# Tuning a minibinder against a bacterial HDOD domain-containing protein

The starting design was a 90-residue minibinder that sat against its target, a bacterial HDOD domain-containing protein, using mainly its second and third helices.

Target sequence: MATAGDILARFNEIKTLPHVAIKLSQLISDENSSLNQFEELIRMDPGLVIRLLRTVNSPYYGLMNKVDSISRAVMFIGLKGLRNMVVTEALRDIFRLGPDEEIFSRNRLWLHSAAVAICSQMIAERIFGLKGEDAYLCGILHDIGLIVADQTVHAKLIEVFSAYAPARSLTEIENEIVGTNHTVIGAQLAKQWNLPETVQEGIRQHHRYREFIKPGSPAGLVQCADYIVSQMSYAMVPNYRALLAPEIADHIKLNLQEYKALTRDLPDEMARARELYEGAAHD

Starting binder: MSRKEKVIEKLREAAVEMAENGEFTEENAEIQLKKAAHRIIEELGEKEGMSSDEKFKIRRELLRELDDGQELAKEIIEEALEEARRRAEQ

A model of the two together, with the target as the first chain:
Amino acid sequence: MATAGDILARFNEIKTLPHVAIKLSQLISDENSSLNQFEELIRMDPGLVIRLLRTVNSPYYGLMNKVDSISRAVMFIGLKGLRNMVVTEALRDIFRLGPDEEIFSRNRLWLHSAAVAICSQMIAERIFGLKGEDAYLCGILHDIGLIVADQTVHAKLIEVFSAYAPARSLTEIENEIVGTNHTVIGAQLAKQWNLPETVQEGIRQHHRYREFIKPGSPAGLVQCADYIVSQMSYAMVPNYRALLAPEIADHIKLNLQEYKALTRDLPDEMARARELYEGAAHD
Amino acid sequence: MSRKEKVIEKLREAAVEMAENGEFTEENAEIQLKKAAHRIIEELGEKEGMSSDEKFKIRRELLRELDDGQELAKEIIEEALEEARRRAEQ
Repeated sequence: MATAGDILARFNEIKTLPHVAIKLSQLISDENSSLNQFEELIRMDPGLVIRLLRTVNSPYYGLMNKVDSISRAVMFIGLKGLRNMVVTEALRDIFRLGPDEEIFSRNRLWLHSAAVAICSQMIAERIFGLKGEDAYLCGILHDIGLIVADQTVHAKLIEVFSAYAPARSLTEIENEIVGTNHTVIGAQLAKQWNLPETVQEGIRQHHRYREFIKPGSPAGLVQCADYIVSQMSYAMVPNYRALLAPEIADHIKLNLQEYKALTRDLPDEMARARELYEGAAHD
Repeated sequence: MSRKEKVIEKLREAAVEMAENGEFTEENAEIQLKKAAHRIIEELGEKEGMSSDEKFKIRRELLRELDDGQELAKEIIEEALEEARRRAEQ
């Protein structure tokens, strides 16, 4: 049986988050950091500057006037928005590396992860009145542990999905077959990447179904979003059934009109965000 | 009156009502205003047949204006608390 630490040691030898994404996260956490430090970090890569400006000007951000500098982009989308763009670009590459399988599709998981990120941000902002950038980050990363397992213990991961049935928690099956699960692996990786504790909690706890989970917490937001997007054909595998803690299920019922409107909007939000999660390969 | 202006007008009304009911204080004002704005945009959108794109644009513009420290947010909060006090004295 492998530990999350053993699995992560193997993964870090193969693929890591780009230096710029890790450094941005560190600078955001540092209360003494300045906008100039962010701009200097990004300006060292002119190709990245061009791609980030193109993405900031995409329909997802809805800016009235196009921006032509990183400093102006930060004024409109914030440092956390910029971090999320850089992280999304890097994760897209990590998720799509290598061949796809029928039983476990990295392309489907990427679309699932993007949908959960966007949906989590929408829930945080529209339902709870919170800033949604950390919810987005939790969402885009929530299943990263499956990619790590795919690249390090592929045969065991295939066994997990072969054994999966909607009546059972995915993490229970993972624990039985692998010895750990994707929430543990993903949370430890987010810690190694110096991501905020709230993001680590969202990843670690998003499959928490039998104990109390607070609606509006990072894990509650991701669990709720995972359920919604899986019902809408953004499931990570075709037969996937997201489970809900009683408190999350009750929260959705109490706010049913708001959630219906959000769900109705999600396909259009995904279309607006296409350049963000698919990249600006072609115009 | 633009649809964004209609949303702001309804938001001012909602802020007064929240203040009267004890649901709206200076400490929670930003969160309460943003929650109300999202609800109002959706309700007006249904009533007037607004497209998804139109609702999206109003959300992006208005929610930035409701961030803490913005003039519109300050104005709405101050007016709502003052009006609630006036009504309580009657």

Helix 2 lay along target residues Glu125 to Lys131 and reached Ala261 and Arg264. Helix 3 faced the target's charged Asp265, Asp268, Glu269 and Arg272, and a patch around its Tyr60. All structures and binding effects here came from computation, not experiment.

Each round swapped binder residues in the reference, the best design up to that point, and was compared with it.

## Round 1

Three swaps came together: glutamate 42 to leucine, arginine 59 to tyrosine and arginine 64 to methionine. The old residues touched the target's Ala261, Arg126 and Asp265, and Phe76, respectively. The model expected binding to fall sharply. No reliable pose emerged, and no single swap could be blamed.

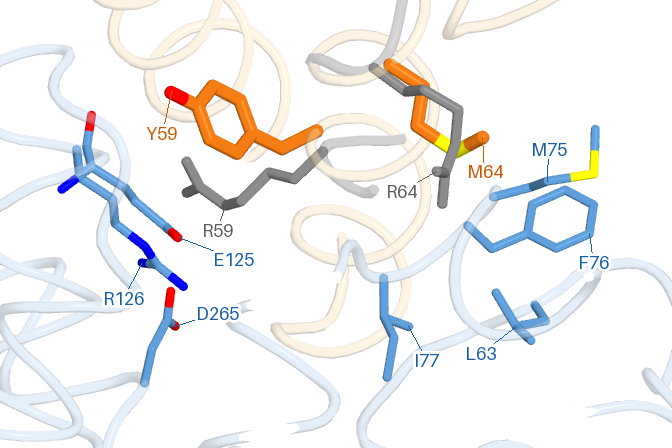
Arginine 59 to tyrosine and arginine 64 to methionine, overlaid on the reference pose near target Phe76, Arg126 and Asp265, with old side chains gray, new ones orange and target residues blue. Here and below, any dashes link polar atoms that lie close in one sampled model; the discussion ignores those that don't recur across predictions.

## Round 2

The swaps were lysine 34 to tyrosine, serine 52 to arginine and phenylalanine 56 to aspartate. Lys34 lay near target Lys131, Ser52 hydrogen-bonded to target Asp268 and Arg272, and Phe56 rested against target Tyr60, Gly62, Glu269 and Arg272. The trio rendered the binder far less potent in the prediction. Its placement was uncertain, though an acid beside target Glu269 may have been repelled.

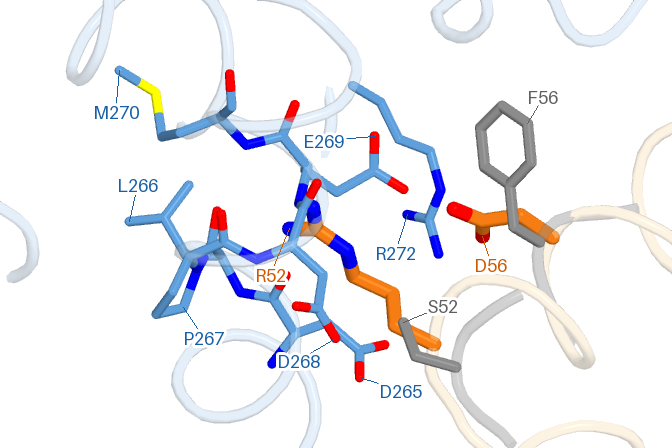
Serine 52 to arginine and phenylalanine 56 to aspartate, overlaid on the reference pose near target Asp268, Glu269 and Arg272.

## Round 3

Lysine 55 to methionine changed a residue that formed a salt bridge with target Asp265. From what the model said, this likely diminished binding greatly. No dependable pose remained. Methionine has similar length but no charge, suggesting that the charge mattered.

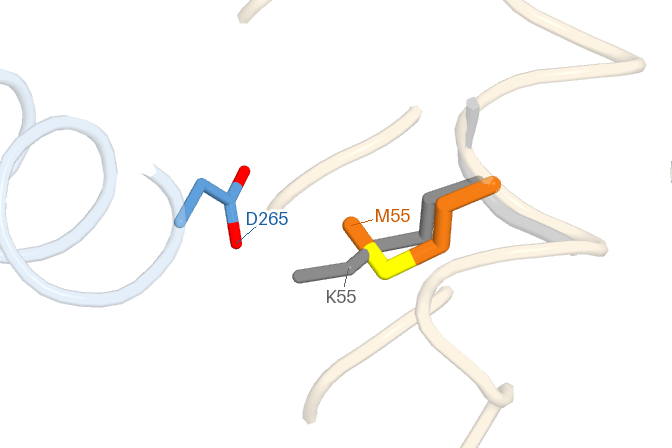
Lysine 55 to methionine, overlaid on the reference pose beside target Asp265.

## Round 4

Aspartate 53 to tyrosine replaced a salt-bridge partner of target Arg272. The model expected binding to hold, and the reference stayed. Tyr53 only grazed Arg272 and the binder's Ser52 lost its backbone bond to it, while binder Lys57 gained a hydrogen bond to the target's Gly62 backbone, perhaps compensating.

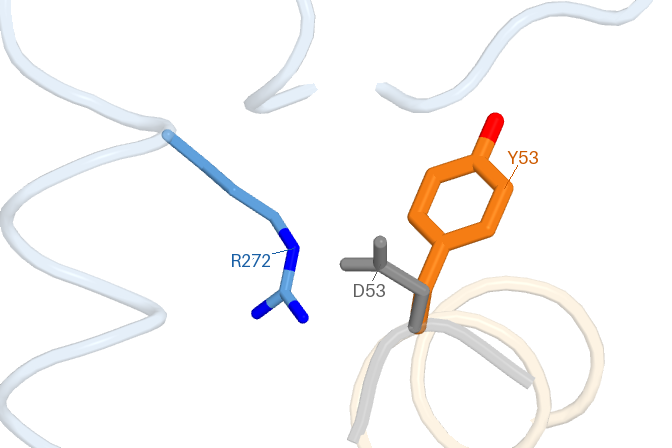
Aspartate 53 to tyrosine beside target Arg272.

## Round 5

Phenylalanine 56 to tryptophan, facing the target's Tyr60 patch, came with glutamine 70 to alanine, at a loop position without lasting target contact. The pair made the binder much less potent, as modelled. The pose shifted, and Trp56 touched target Pro59, Gly62 and Arg272 but not Tyr60 or Glu269. The larger ring may have fitted poorly, although it was not tested alone.

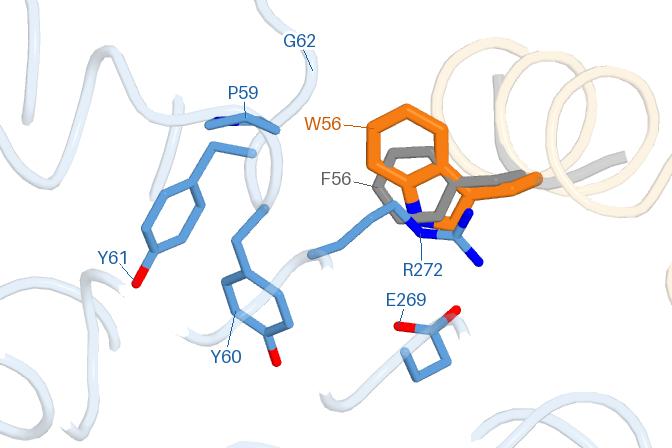
Phenylalanine 56 to tryptophan among target Pro59, Tyr60, Gly62, Glu269 and Arg272.

## Round 6

Arginine 59 to glutamate reversed a charge that lay against target Arg126 and paired with target Asp265. By the model's account, this likely weakened binding severely. The binder found no convincing position. Relieving repulsion from Arg126 apparently could not make up for losing the Asp265 pairing.

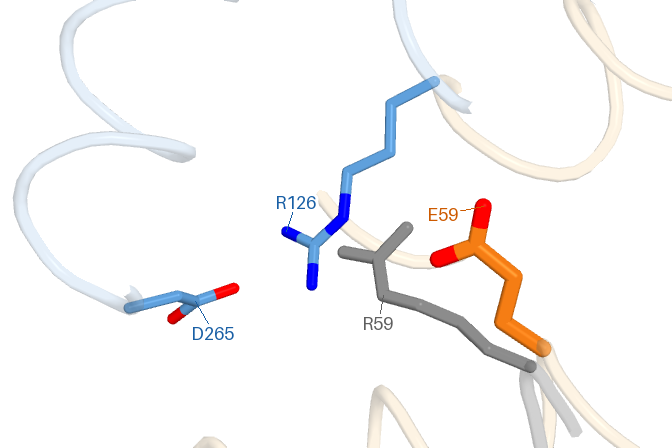
Arginine 59 to glutamate, overlaid on the reference pose near target Arg126 and Asp265.

## Round 7

Lysine 34 to leucine, near target Lys131, accompanied serine 52 to tyrosine, at the hydrogen bonds to target Asp268 and Arg272. Predicted binding dropped steeply. The pose was unresolved. As in round 2, a bulky residue may not have fitted where serine did, but position 34 changed both times.

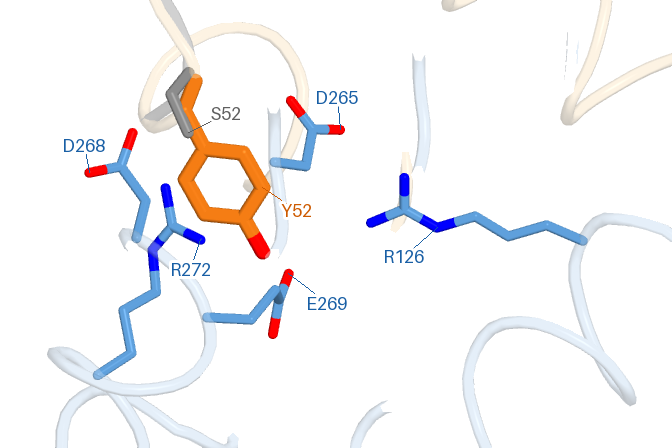
Serine 52 to tyrosine, overlaid on the reference pose near target Asp265, Asp268 and Arg272.

## Round 8

This round combined lysine 35 to isoleucine, phenylalanine 56 to aspartate and arginine 64 to valine. The originals leaned on the target's Phe128, Tyr60 patch and Phe76, respectively. Together the swaps left the binder far less potent by computation. No trustworthy pose resulted; Asp56 was again a suspect, but never isolated.

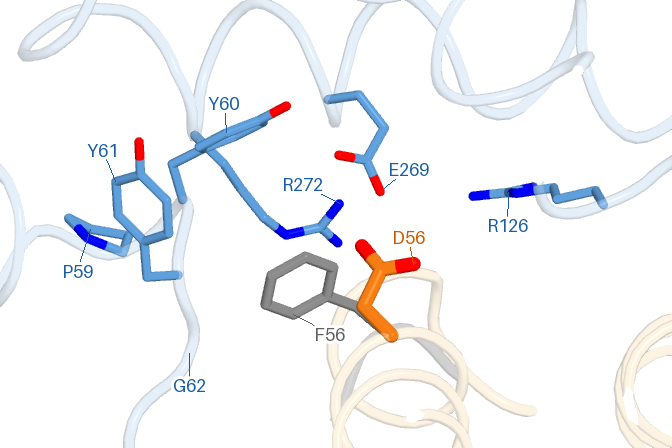
Phenylalanine 56 to aspartate, overlaid on the reference pose near target Tyr60, Glu269 and Arg272.

## Round 9

Arginine 59 to leucine put a neutral side chain at the contact with target Arg126 and Asp265. The model indicated that this likely cut binding drastically. It could not place the binder with confidence. With tyrosine, glutamate and leucine all faring badly, the position seemed to need arginine's reach or positive charge.

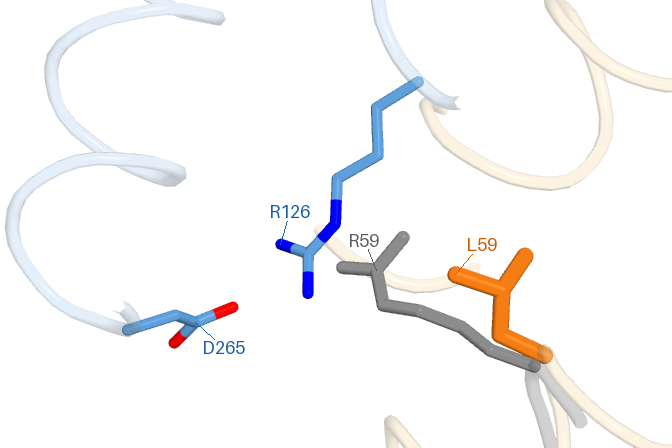
Arginine 59 to leucine, overlaid on the reference pose near target Arg126 and Asp265.

## Round 10

Lysine 35 to leucine and glutamate 46 to leucine replaced residues that contacted target Phe128 and Arg264, respectively. The model expected a large fall in binding. No firm pose formed. Both swaps removed a charge, and their effects could not be separated.

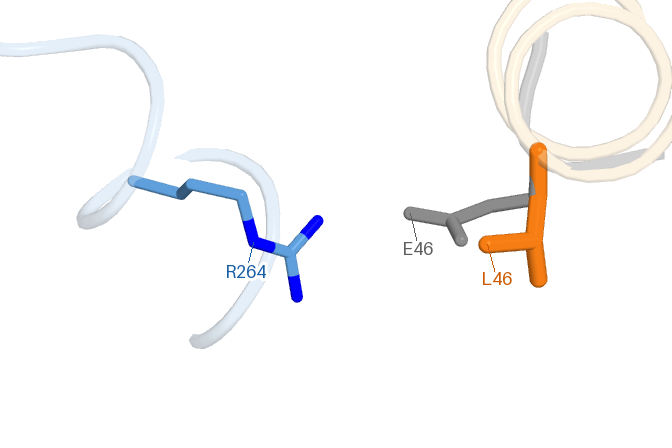
Glutamate 46 to leucine, overlaid on the reference pose beside target Arg264.

## Round 11

Glutamate 46 to tyrosine changed only the salt-bridge partner of target Arg264. It rendered the binder much less potent, according to the prediction. Without a credible pose, the cause stayed open: either the lost charge or the added bulk might have mattered.

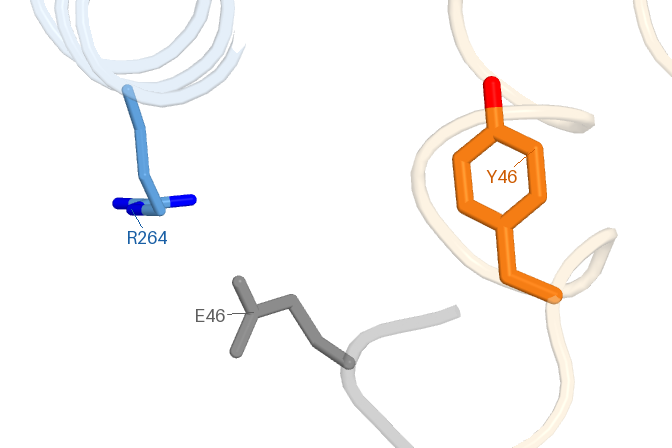
Glutamate 46 to tyrosine, overlaid on the reference pose beside target Arg264.

## Round 12

Phenylalanine 56 to arginine replaced the ring lying against target Tyr60, Gly62, Glu269 and Arg272. From what the model said, this likely enhanced binding, and the variant became the reference.

Arg56 hydrogen-bonded to the target's Pro59 and Tyr60 backbone and formed a salt bridge with its Glu269. Satisfying polar groups that phenylalanine could only cover probably outweighed the like charge of target Arg272. The binder also lost its Ser52 bonds to Arg272 and its Glu46 salt bridge, so that bridge was apparently dispensable here.

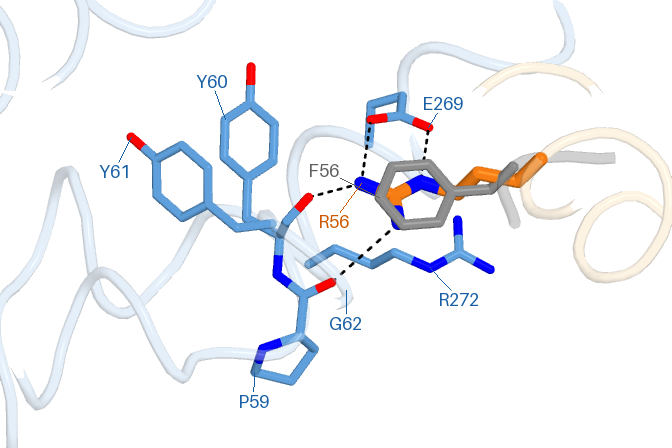
Phenylalanine 56 to arginine among target Pro59, Tyr60, Glu269 and Arg272.

## Round 13

Histidine 38 to tyrosine changed a residue that hydrogen-bonded to the target's Glu125 backbone and touched its Arg126. The model expected binding to fall a long way. Tyr38 rested on both residues but made no hydrogen bond, which probably cost more than the returning salt bridge from binder Glu46 repaid.

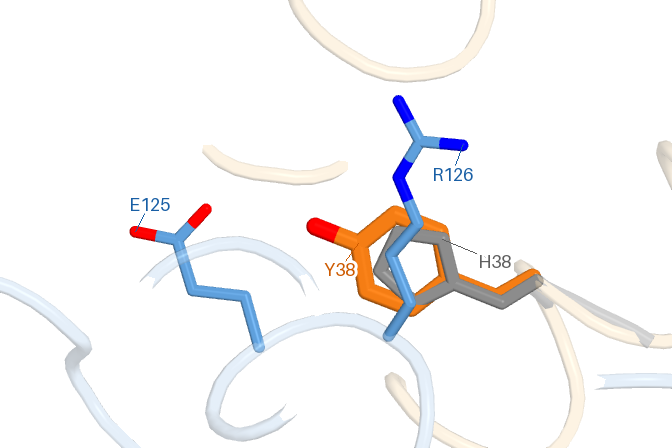
Histidine 38 to tyrosine beside target Glu125 and Arg126.

## Round 14

The swaps were isoleucine 31 to glutamine and lysine 35 to arginine. Ile31 lay on target Gly129 and Leu130, and Lys35 on target Phe128. The pair made the binder more potent in the prediction, and both were carried forward.

Gln31 and Arg35 kept that packing and added hydrogen bonds to the target's backbone at Phe128 and Ile127, respectively. Helix ends often expose backbone carbonyls, which may explain why donors suited this spot. Elsewhere, binder Asp68 replaced Glu30 as a partner of target Lys131, and binder Ser52 lost its bond to target Asp268.

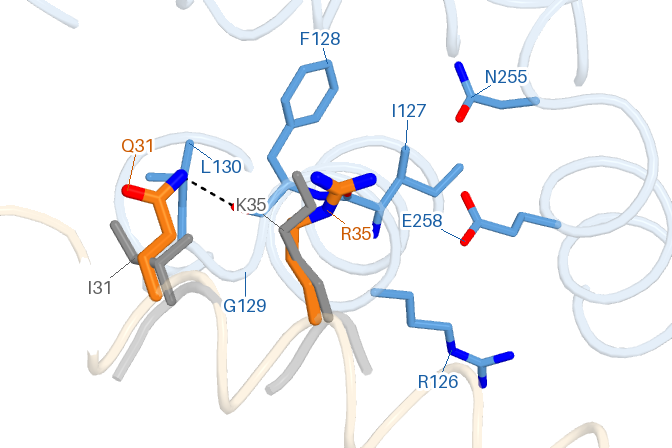
Isoleucine 31 to glutamine and lysine 35 to arginine near target Ile127, Phe128, Gly129 and Leu130.

## Round 15

The swaps were lysine 34 to arginine, arginine 56 to histidine and arginine 60 to lysine. Lys34 only brushed target Gly129, Arg56 bonded to target Pro59, Tyr60 and Glu269, and Arg60 bonded to the target's Tyr61 backbone. The model suggested that the set likely enhanced binding, and all three were kept.

Arg34 gained a hydrogen bond to the target's Gly129 backbone. His56 kept the backbone bonds and hydrogen-bonded to target Glu269, without arginine's like charge beside target Arg272. Lys60 made little contact, while binder Ser52 gained bonds to target Asp265, Asp268 and Arg272. Any of these changes may have contributed.

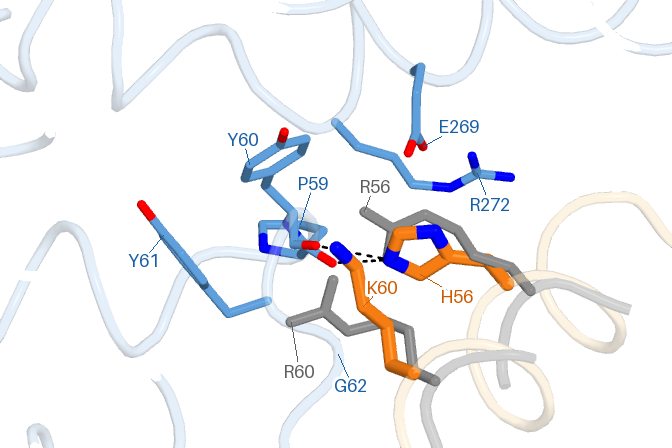
Arginine 56 to histidine and arginine 60 to lysine near target Pro59, Tyr60, Tyr61, Glu269 and Arg272.

## What this target wants

The best design came from round 15. It had a confidently modelled interface and was predicted to bind far better than the start, carrying Gln31, Arg34, Arg35, His56 and Lys60.

Final binder: MSRKEKVIEKLREAAVEMAENGEFTEENAEQQLRRAAHRIIEELGEKEGMSSDEKHKIRKELLRELDDGQELAKEIIEEALEEARRRAEQ

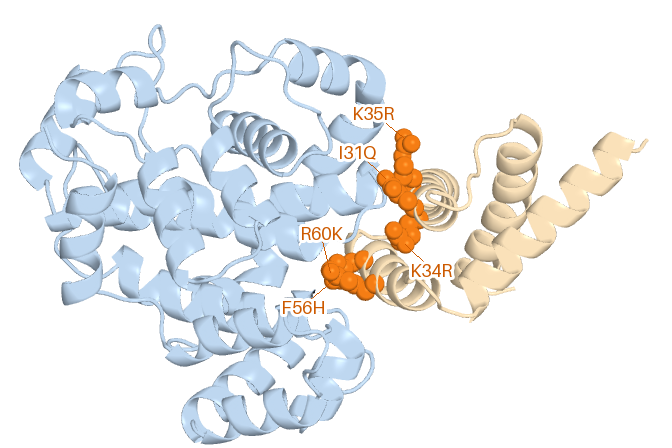
The final complex, with the target pale blue, the binder pale orange and the changed side chains as orange spheres.

The predictions favored hydrogen-bond donors that reached the target's backbone: binder Gln31, Arg34, Arg35 and His38 along target Glu125 to Gly129, and histidine or arginine at binder position 56, between target Pro59, Tyr60 and Glu269. They also favored keeping the binder's small, polar Ser52, along with Lys55 and Arg59, although the final pose showed neither of their original salt bridges. Binder Asp53 tolerated tyrosine.

The swaps to avoid, on these predictions, were those removing the positive charge at binder position 55 or 59, or placing tyrosine at 38 or 46. Bulk at 52 and aspartate or tryptophan at 56 also looked unfavorable, though only in combination with other swaps.